Designing a nanobody against a Paenibacillus IDEAL domain protein

The target is an IDEAL domain-containing protein from Paenibacillus, possibly a single domain of the full protein. The binding site is helical and mixes nonpolar, polar and charged side chains.

Target sequence: MHRRQWLAAYEKLVLLSDEYSRRIATCKEIIEVVIGGVYRSQVNWHQETLSEIIAAILDIQYSLELKLRLIEAEKAFLARLIDRNSDNH

Starting binder, a 123-residue nanobody: QVQLQESGGGLVQAGSSLRLACAATGSNFNIWVMGWYRQAPGKQRGMVAIIASSGYARYADSVKGRFTISRDNAKNTVYLQMNSLKPEDTATYYCHALVWDEDRPPRGAGEYWGQGTQVTVSS

Co-folded model of the target and the binder:
């Protein structure tokens, strides 16, 4: 009973961690696209405004990374419980 | 070539203040996003504060109202004023830069980190 419940919880956390990883990757890609636009554009972008936009995206990215770290810690805890019960004699 | 050097850490009593400084090398410091991060033993590194070129700043909830990030673009330096220090603020504090030049391609995210400075707050 407990092992089945732990497996189900673990699978939900895997899906959640994948979702947060995709959100983080999106933030990283947008920052790169914006910075890359500085070099590809013929228009002089206002650098102070660009810096503020990047800082806002970076703030979002780090908030998501904190949440992902908590999810990964819970996954590791459940994995240890699942493995311990698999090795019972 | 960007190098970041933190200073100003130390051992202080709870309720005290400290001011950290991070000196940067590089030609375009004035446009970079600078930040301070911290890592306590057994924990992952976490954002404390970030500051845009204009001085616009964002803070972690745990330090709002106590910590102030600022920058001096003429000196290529970012500061963290830490007031009302608590034992929970004990950590290694790292300077962070997200770097680009107006005239050069970026290198991915262009992240640079300092070596860190220790802050220890005793009760």
């Amino acid at each position: 009973m407990h092992r089945r419940q732990w497996l189900a919880a673990y699978e939900k956390l895997v899906l959640l961690s994948d979702e947060y990883s995709r959100r983080i990757a999106t933030c990283k890609e947008i920052i790169e696209v914006v910075i890359g636009g500085v070099y590809r554009s013929q228009v002089n972008w206002h650098q102070e405004t660009l810096s503020e936009i990047i800082a806002a995206i970076l703030d979002i990215q780090y908030s998501l990374e904190l949440k992902l770290r908590l999810i990964e810690a819970e996954k590791a805890f459940l994995a240890r419980l699942i493995d311990r019960n698999s090795d019972n004699h | 070539q960007v190098q970041l050097q933190e200073s100003g850490g130390g051992l202080v009593q709870a309720g005290s203040s400290l001011r950290l400084a991070c000196a940067a090398t590089g030609s375009n410091f004035n446009i970079w996003v600078m930040g301070w991060y911290r890592q306590a033993p057994g924990k992952q590194r976490g954002m404390v504060a970030i500051i845009a070129s204009s001085g616009y700043a964002r803070y972690a909830d745990s330090v709002k109202g106590r910590f102030t990030i600022s920058r001096d673009n003429a000196k290529n330096t970012v500061y963290l004023q830490m007031n009302s220090l608590k034992p929970e603020d004990t950590a290694t504090y790292y300077c962070h830069a997200l770097v680009w030049d107006e005239d050069r391609p970026p290198r991915g995210a262009g992240e640079y980190w300092g070596q860190g400075t220790q802050v220890t707050v005793s009760s």

Residues are numbered sequentially along each chain, not by an antibody scheme. All structures and binding effects described here are computed predictions rather than measurements. Each candidate is made from, and compared with, the template, meaning the best design so far. Replacements are always in the binder, whose three variable loops are CDR1, CDR2 and CDR3.

Q: What happens with glycine in place of Val33, isoleucine in place of Asp103 and methionine in place of Pro105?

A: The candidate is predicted to bind much more weakly, and it cannot be placed reliably on the target. Val33, in CDR1, rests against target Ser51, Ile54 and Ala55, while the two CDR3 residues only graze target Tyr39. Glycine may leave a gap, though its effect is not isolated.

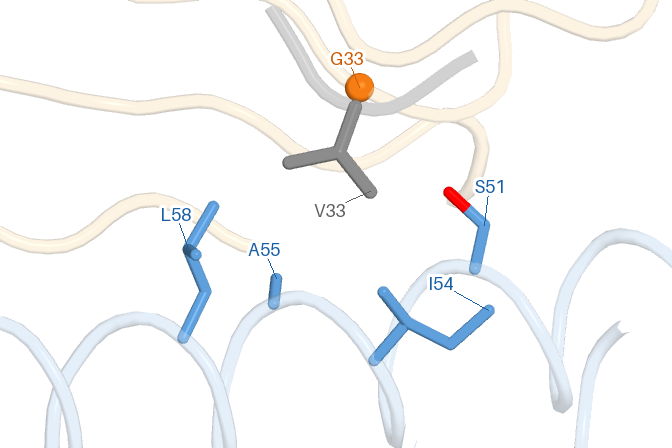
Glycine (orange) in place of Val33 (gray), laid onto the template's pose, with target Ser51, Ile54, Ala55 and Leu58 (blue). Only one of the repeated predictions is pictured each time, with dashes for its possible hydrogen bonds; some don't hold up in repeat predictions, and the text doesn't count them.

Q: What about valine in place of Ala52, leucine in place of Asp101 and tyrosine in place of Gly108?

A: Much weaker binding is predicted, with no dependable pose. Ala52, in CDR2, lies against target Ser51 and Glu52, where a larger side chain may not fit. In CDR3, the backbone of Asp101 hydrogen-bonds to target Tyr39, and Gly108 has no steady contact. Any of the three could be responsible.

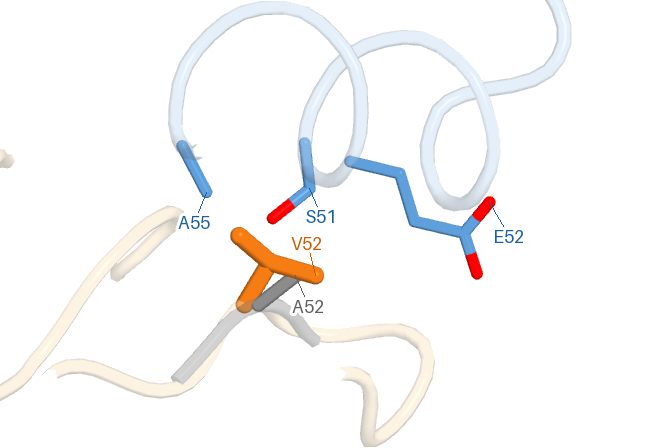
Valine in place of Ala52, laid onto the template's pose, with target Ser51, Glu52 and Ala55.

Q: How does the binder fare with tyrosine in place of Ser54 and tryptophan in place of Asp101?

A: It is predicted to bind more weakly, and its placement is uncertain. Ser54, in CDR2, hydrogen-bonds to target Glu52, and tyrosine's hydroxyl sits much farther from the backbone. Tryptophan could also disturb the CDR3 backbone bond to target Tyr39.

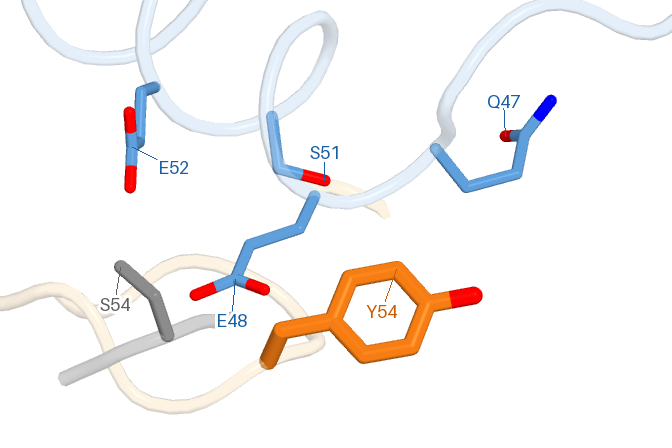
Tyrosine in place of Ser54, with target Gln47, Glu48, Ser51 and Glu52.

Q: What is the effect of phenylalanine in place of Leu98?

A: Predicted binding is weaker, and no convincing pose emerges. This CDR3 leucine only brushes target Ile31, Ile54 and Leu58. Those neighbours are nonpolar, but a rigid ring may be the wrong shape for the space.

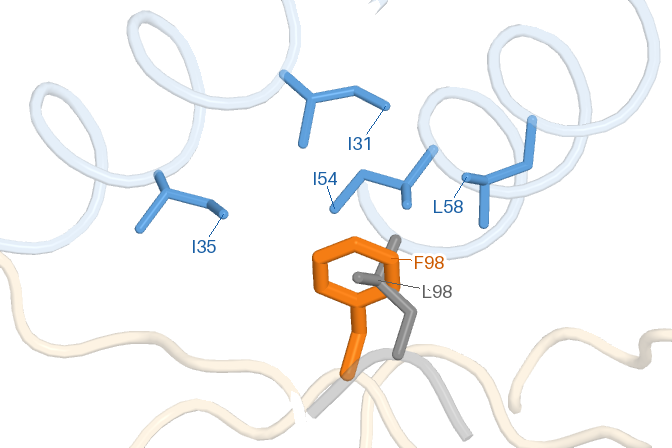
Phenylalanine in place of Leu98, with target Ile31, Ile35, Ile54 and Leu58.

Q: And phenylalanine in place of the binder's Ile31?

A: The candidate is predicted to bind about as tightly, so the template stays. This CDR1 isoleucine leans on target Gln47 and makes a backbone hydrogen bond to target Ser51. Phenylalanine holds no steady contact, suggesting that those interactions are dispensable or made up elsewhere.

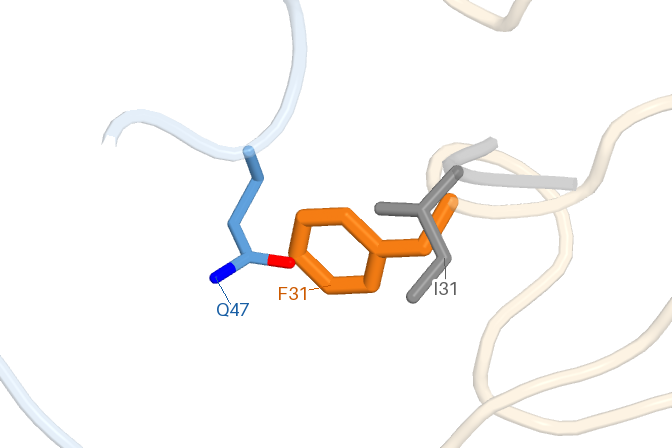
Phenylalanine in place of binder Ile31, with target Gln47.

Q: What follows from leucine in place of Val33 and arginine in place of Ala109?

A: This pair is predicted to bind much more weakly, without a trustworthy pose. Leucine is nonpolar like valine but longer, and may crowd target Ser51, Ile54 and Ala55. Ala109, in CDR3, has no steady contact, yet the arginine cannot be ruled out as a cause.

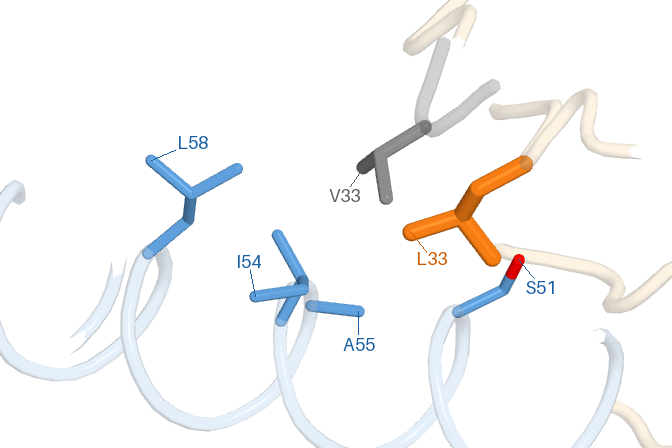
Leucine in place of Val33, with target Ser51, Ile54, Ala55 and Leu58.

Q: What about valine in place of Leu98, phenylalanine in place of Trp100 and tyrosine in place of Glu102, all in CDR3?

A: The candidate is predicted to bind more tightly and becomes the template. Val98 sits against target Ile54, which leucine only brushed. Trp100 covered target Ile35, Leu50, Ser51 and Ile54 and hydrogen-bonded to Gln47, whereas Phe100 meets target Val38 and Tyr39. Tyr102 gives up the glutamate's contact with target Gln47 and finds no steady partner.

Elsewhere, binder Trp32 reaches target Ser51, while framework residues Tyr37 and Gln44 lose hydrogen bonds to target Tyr62 and Arg69. The gain may reflect better nonpolar packing, but no single replacement can be credited.

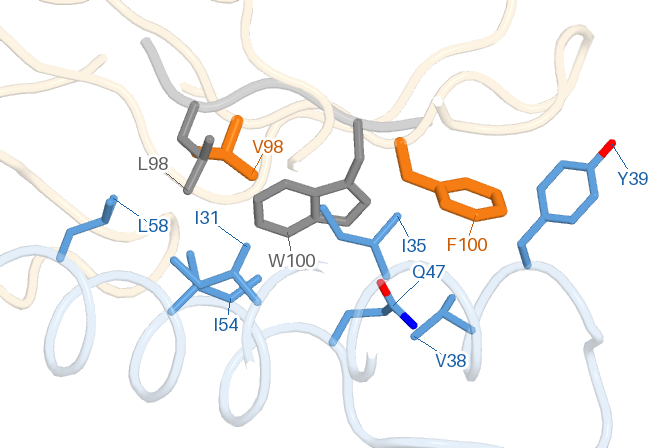
Phenylalanine in place of Trp100 and valine in place of Leu98, with target residues including Ile35, Val38, Tyr39 and Ile54.

Q: What comes of lysine in place of Ala52 and aspartate in place of Gly110?

A: Binding is predicted to be much weaker, and the pose is unresolved. Lysine might seem to complement target Glu52, but alanine's close fit there suggests little room. Aspartate also puts a charge where Gly110, in CDR3, skims the nonpolar target Ile35. Either could hurt.

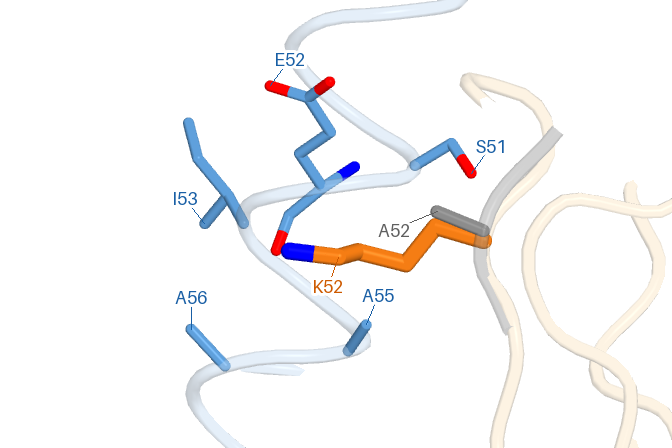
Lysine in place of Ala52, laid onto the template's pose, with target residues including Ser51, Glu52 and Ala55.

Q: How does a candidate fare with lysine in place of Val33, phenylalanine in place of Arg104 and lysine in place of Ala109?

A: It is predicted to bind much more weakly, with no reliable placement. Val33 now rests on target Ile54, Ala55 and Leu58, an unlikely home for a long, charged side chain. Arg104, in CDR3, and Ala109 touch the target only lightly, but their replacements may contribute.

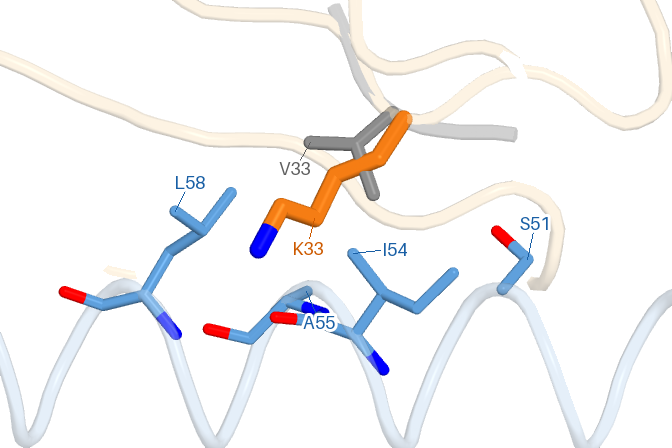
Lysine in place of Val33, laid onto the template's pose, with target Ser51, Ile54, Ala55 and Leu58.

Q: What does isoleucine in place of Ser53 do?

A: Tighter binding is predicted, and this candidate is the new template. The CDR2 backbone keeps its hydrogen bond to target Ser51, while the side chain trades a second hydrogen bond for packing against that residue. In CDR1, Asn30 and Trp32 gain hydrogen bonds to target Tyr39, though Trp32 loses one to target Gln47. The benefit may come from both the added packing and this rearrangement.

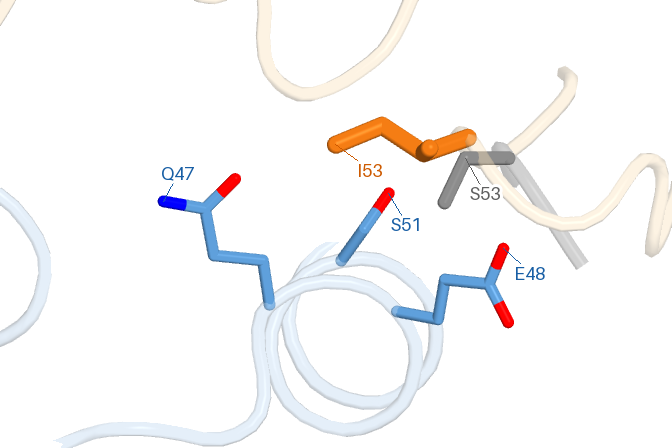
Isoleucine in place of Ser53, with target Gln47, Glu48 and Ser51.

Q: What about glutamine in place of Arg58, glycine in place of Tyr102 and leucine in place of Arg107?

A: The prediction is for much weaker binding, with the pose left in doubt. In the template, Arg58 of CDR2 forms a salt bridge with target Asp59, Arg107 of CDR3 pairs with target Glu29 and Glu32, and Tyr102 lies against target Tyr39. Losing two positive charges and a ring plausibly explains the result, though their shares are unknown.

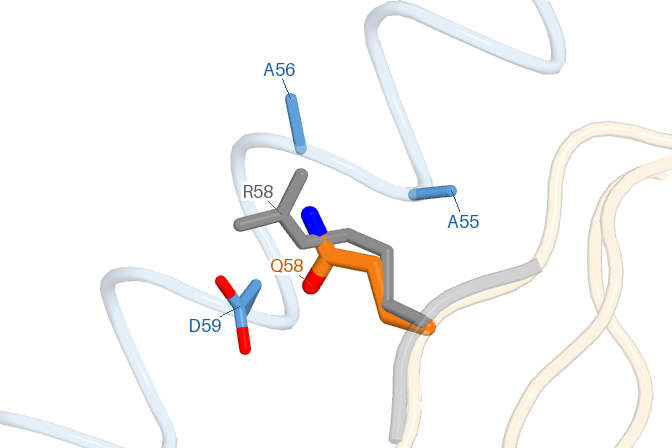
Glutamine in place of Arg58, laid onto the template's pose, with target Ala55, Ala56 and Asp59.

Q: What is the effect of tyrosine in place of Phe100?

A: Predicted binding is essentially unchanged, and phenylalanine stays. Both rings lie against target Ile35 and Tyr39, and the added hydroxyl finds no hydrogen-bond partner on the target.

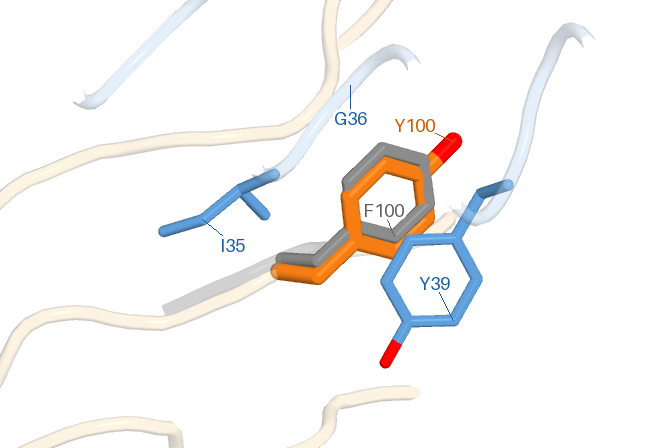
Tyrosine in place of Phe100, with target Ile35, Gly36 and Tyr39.

Q: What happens with methionine in place of Trp32, phenylalanine in place of Ser54 and tyrosine in place of Arg107?

A: This candidate is predicted to bind much more weakly. Methionine keeps tryptophan's contacts with target Gln47, Leu50, Ser51 and Ile54, but loses Ile35, Val38 and Tyr39. Phe54 still touches target Glu48 but cannot hydrogen-bond to Glu52. Tyr107 meets target Tyr39, giving up the salt bridges to Glu29 and Glu32. Each loss could contribute.

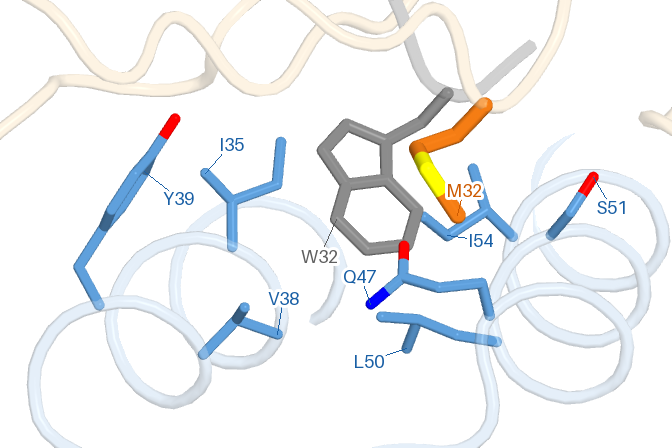
Methionine in place of Trp32, with target residues including Ile35, Val38, Tyr39 and Ser51.

Q: What about tryptophan in place of Val33?

A: Much weaker binding is predicted, and no credible pose is found. The large ring probably cannot fit against target Ile54, Ala55 and Leu58. The earlier glycine, leucine and lysine results are consistent with a need for valine's size and shape, although they involved other replacements too.

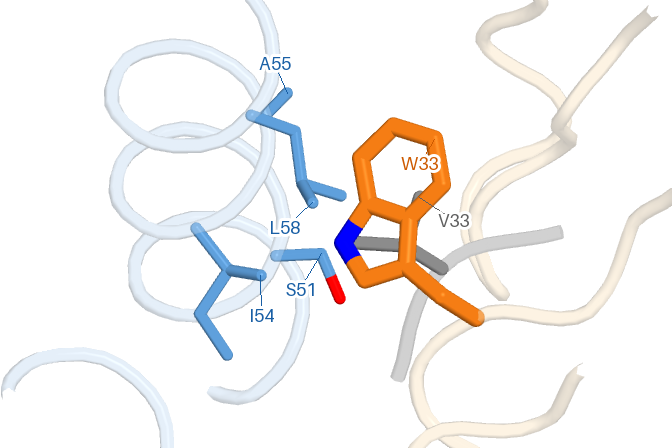
Tryptophan in place of Val33, with target Ser51, Ile54, Ala55 and Leu58.

Q: What follows from aspartate in place of Asn30 and tryptophan in place of Phe100?

A: The candidate is predicted to bind more tightly, so both replacements are carried forward. Asp30 loses the hydrogen bond to target Tyr39 and has no steady contact. The pose shifts, and Trp100 covers target Ile35, Val38, Leu50, Ser51 and Ile54 while hydrogen-bonding to Gln47. Binder Trp32 withdraws from target Ile35 and Val38, so the two tryptophans appear to be alternative occupants of one patch.

Tryptophan's broad face and hydrogen-bond donor are an appealing explanation, but aspartate's role is not separated. Its return also cautions against crediting phenylalanine for the earlier gain.

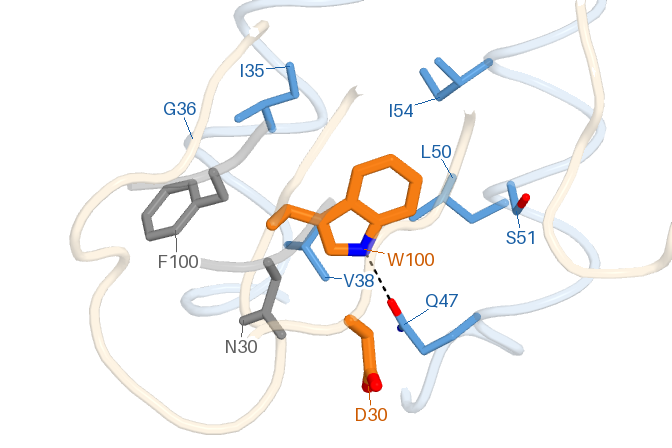
Tryptophan in place of Phe100 and aspartate in place of Asn30, with target residues including Ile35, Val38, Gln47 and Leu50.

Q: What does proline in place of Val98 do?

A: Predicted binding is much weaker. Valine contacts target Ile35, whereas proline meets target Leu58 in a shifted pose, and binder Trp32 loses its backbone hydrogen bond to target Ser51. Proline restricts the backbone and lacks an amide hydrogen, so it may distort the base of CDR3.

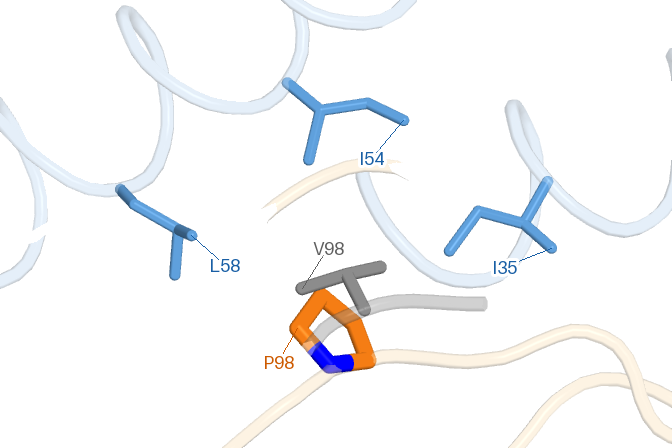
Proline in place of Val98, with target Ile35, Ile54 and Leu58.

Q: How about arginine in place of Tyr56 and valine in place of Arg58, both in CDR2?

A: Together they are predicted to bind much more weakly. Arg56 lies against target Glu52, as tyrosine did, without forming a salt bridge. Val58 still touches target Asp59 but cannot pair with its charge, and framework Met47 loses contact with that aspartate. The missing salt bridge is a likely cause, though not an isolated one.

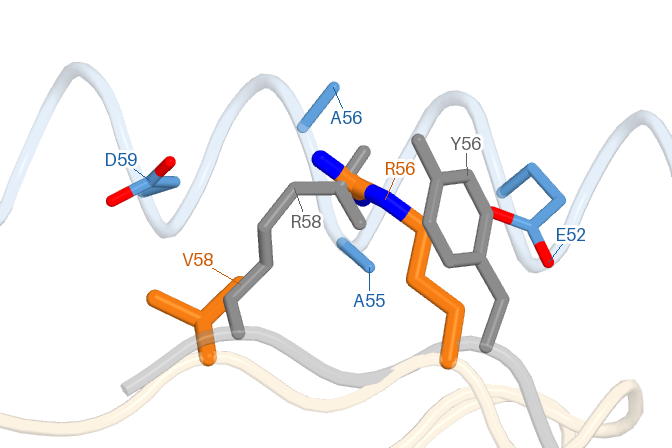
Arginine in place of Tyr56 and valine in place of Arg58, with target Glu52, Ala55, Ala56 and Asp59.

Q: What comes of arginine in place of the binder's Ile53 and phenylalanine in place of Tyr102?

A: The candidate is predicted to bind about equally well, and the template is kept. Arg53 retains the backbone bond to target Ser51 and trades isoleucine's contact with target Glu48 for packing on Ser51 and a hydrogen bond to Gln47. In a shifted pose, Phe102 meets target Tyr39 instead of Val38 and Gln47, and binder Met47 loses its contacts. Gains and losses may cancel.

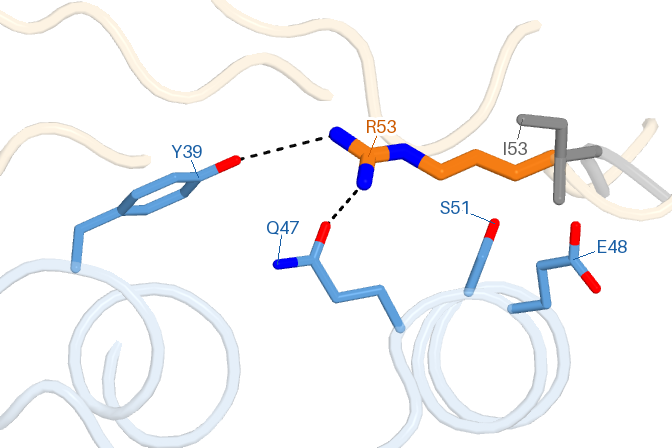
Arginine in place of binder Ile53, with target Tyr39, Gln47, Glu48 and Ser51.

The best design overall is the template formed with aspartate in place of Asn30 and tryptophan in place of Phe100. It differs from the start by Asp30, Ile53, Val98 and Tyr102. It is predicted to bind much more tightly than the start, with moderate confidence in the modelled interface.

Final sequence: QVQLQESGGGLVQAGSSLRLACAATGSNFDIWVMGWYRQAPGKQRGMVAIIAISGYARYADSVKGRFTISRDNAKNTVYLQMNSLKPEDTATYYCHAVVWDYDRPPRGAGEYWGQGTQVTVSS

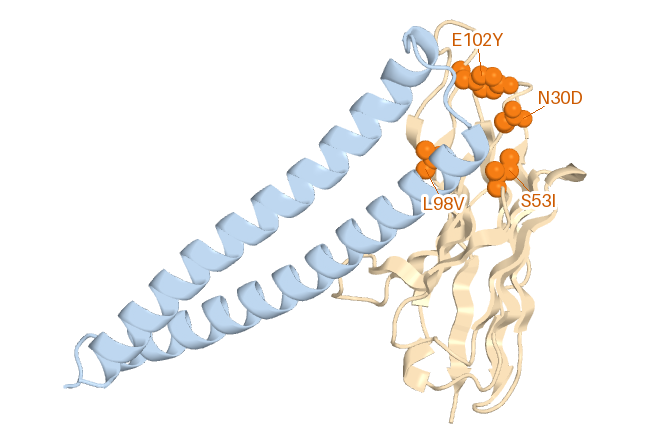
The final complex, with the target in pale blue, the binder in pale orange and side chains that differ from the start as orange spheres.

Against this target, the predictions favor nonpolar packing edged by polar contacts. Binder Trp100 spans the patch around target Ile35, Val38, Leu50 and Ile54, supported by compact Val98 and aromatic Tyr102. Small, branched Val33 fits against target Ile54 and Ala55, while the backbones of binder residues 32 and 53 hydrogen-bond to target Ser51. Isoleucine is favored over serine at binder position 53, and arginine may be tolerated there.

The predictions also favor keeping small Ala52 and hydrogen-bonding Ser54 beside target Glu52, and positive Arg58 opposite target Asp59, although these positions were only changed alongside others. They argue against bulk at binder position 33, phenylalanine or proline at 98, and probably large side chains at 52 and 54 or the removal of arginines that pair with the target's acidic residues.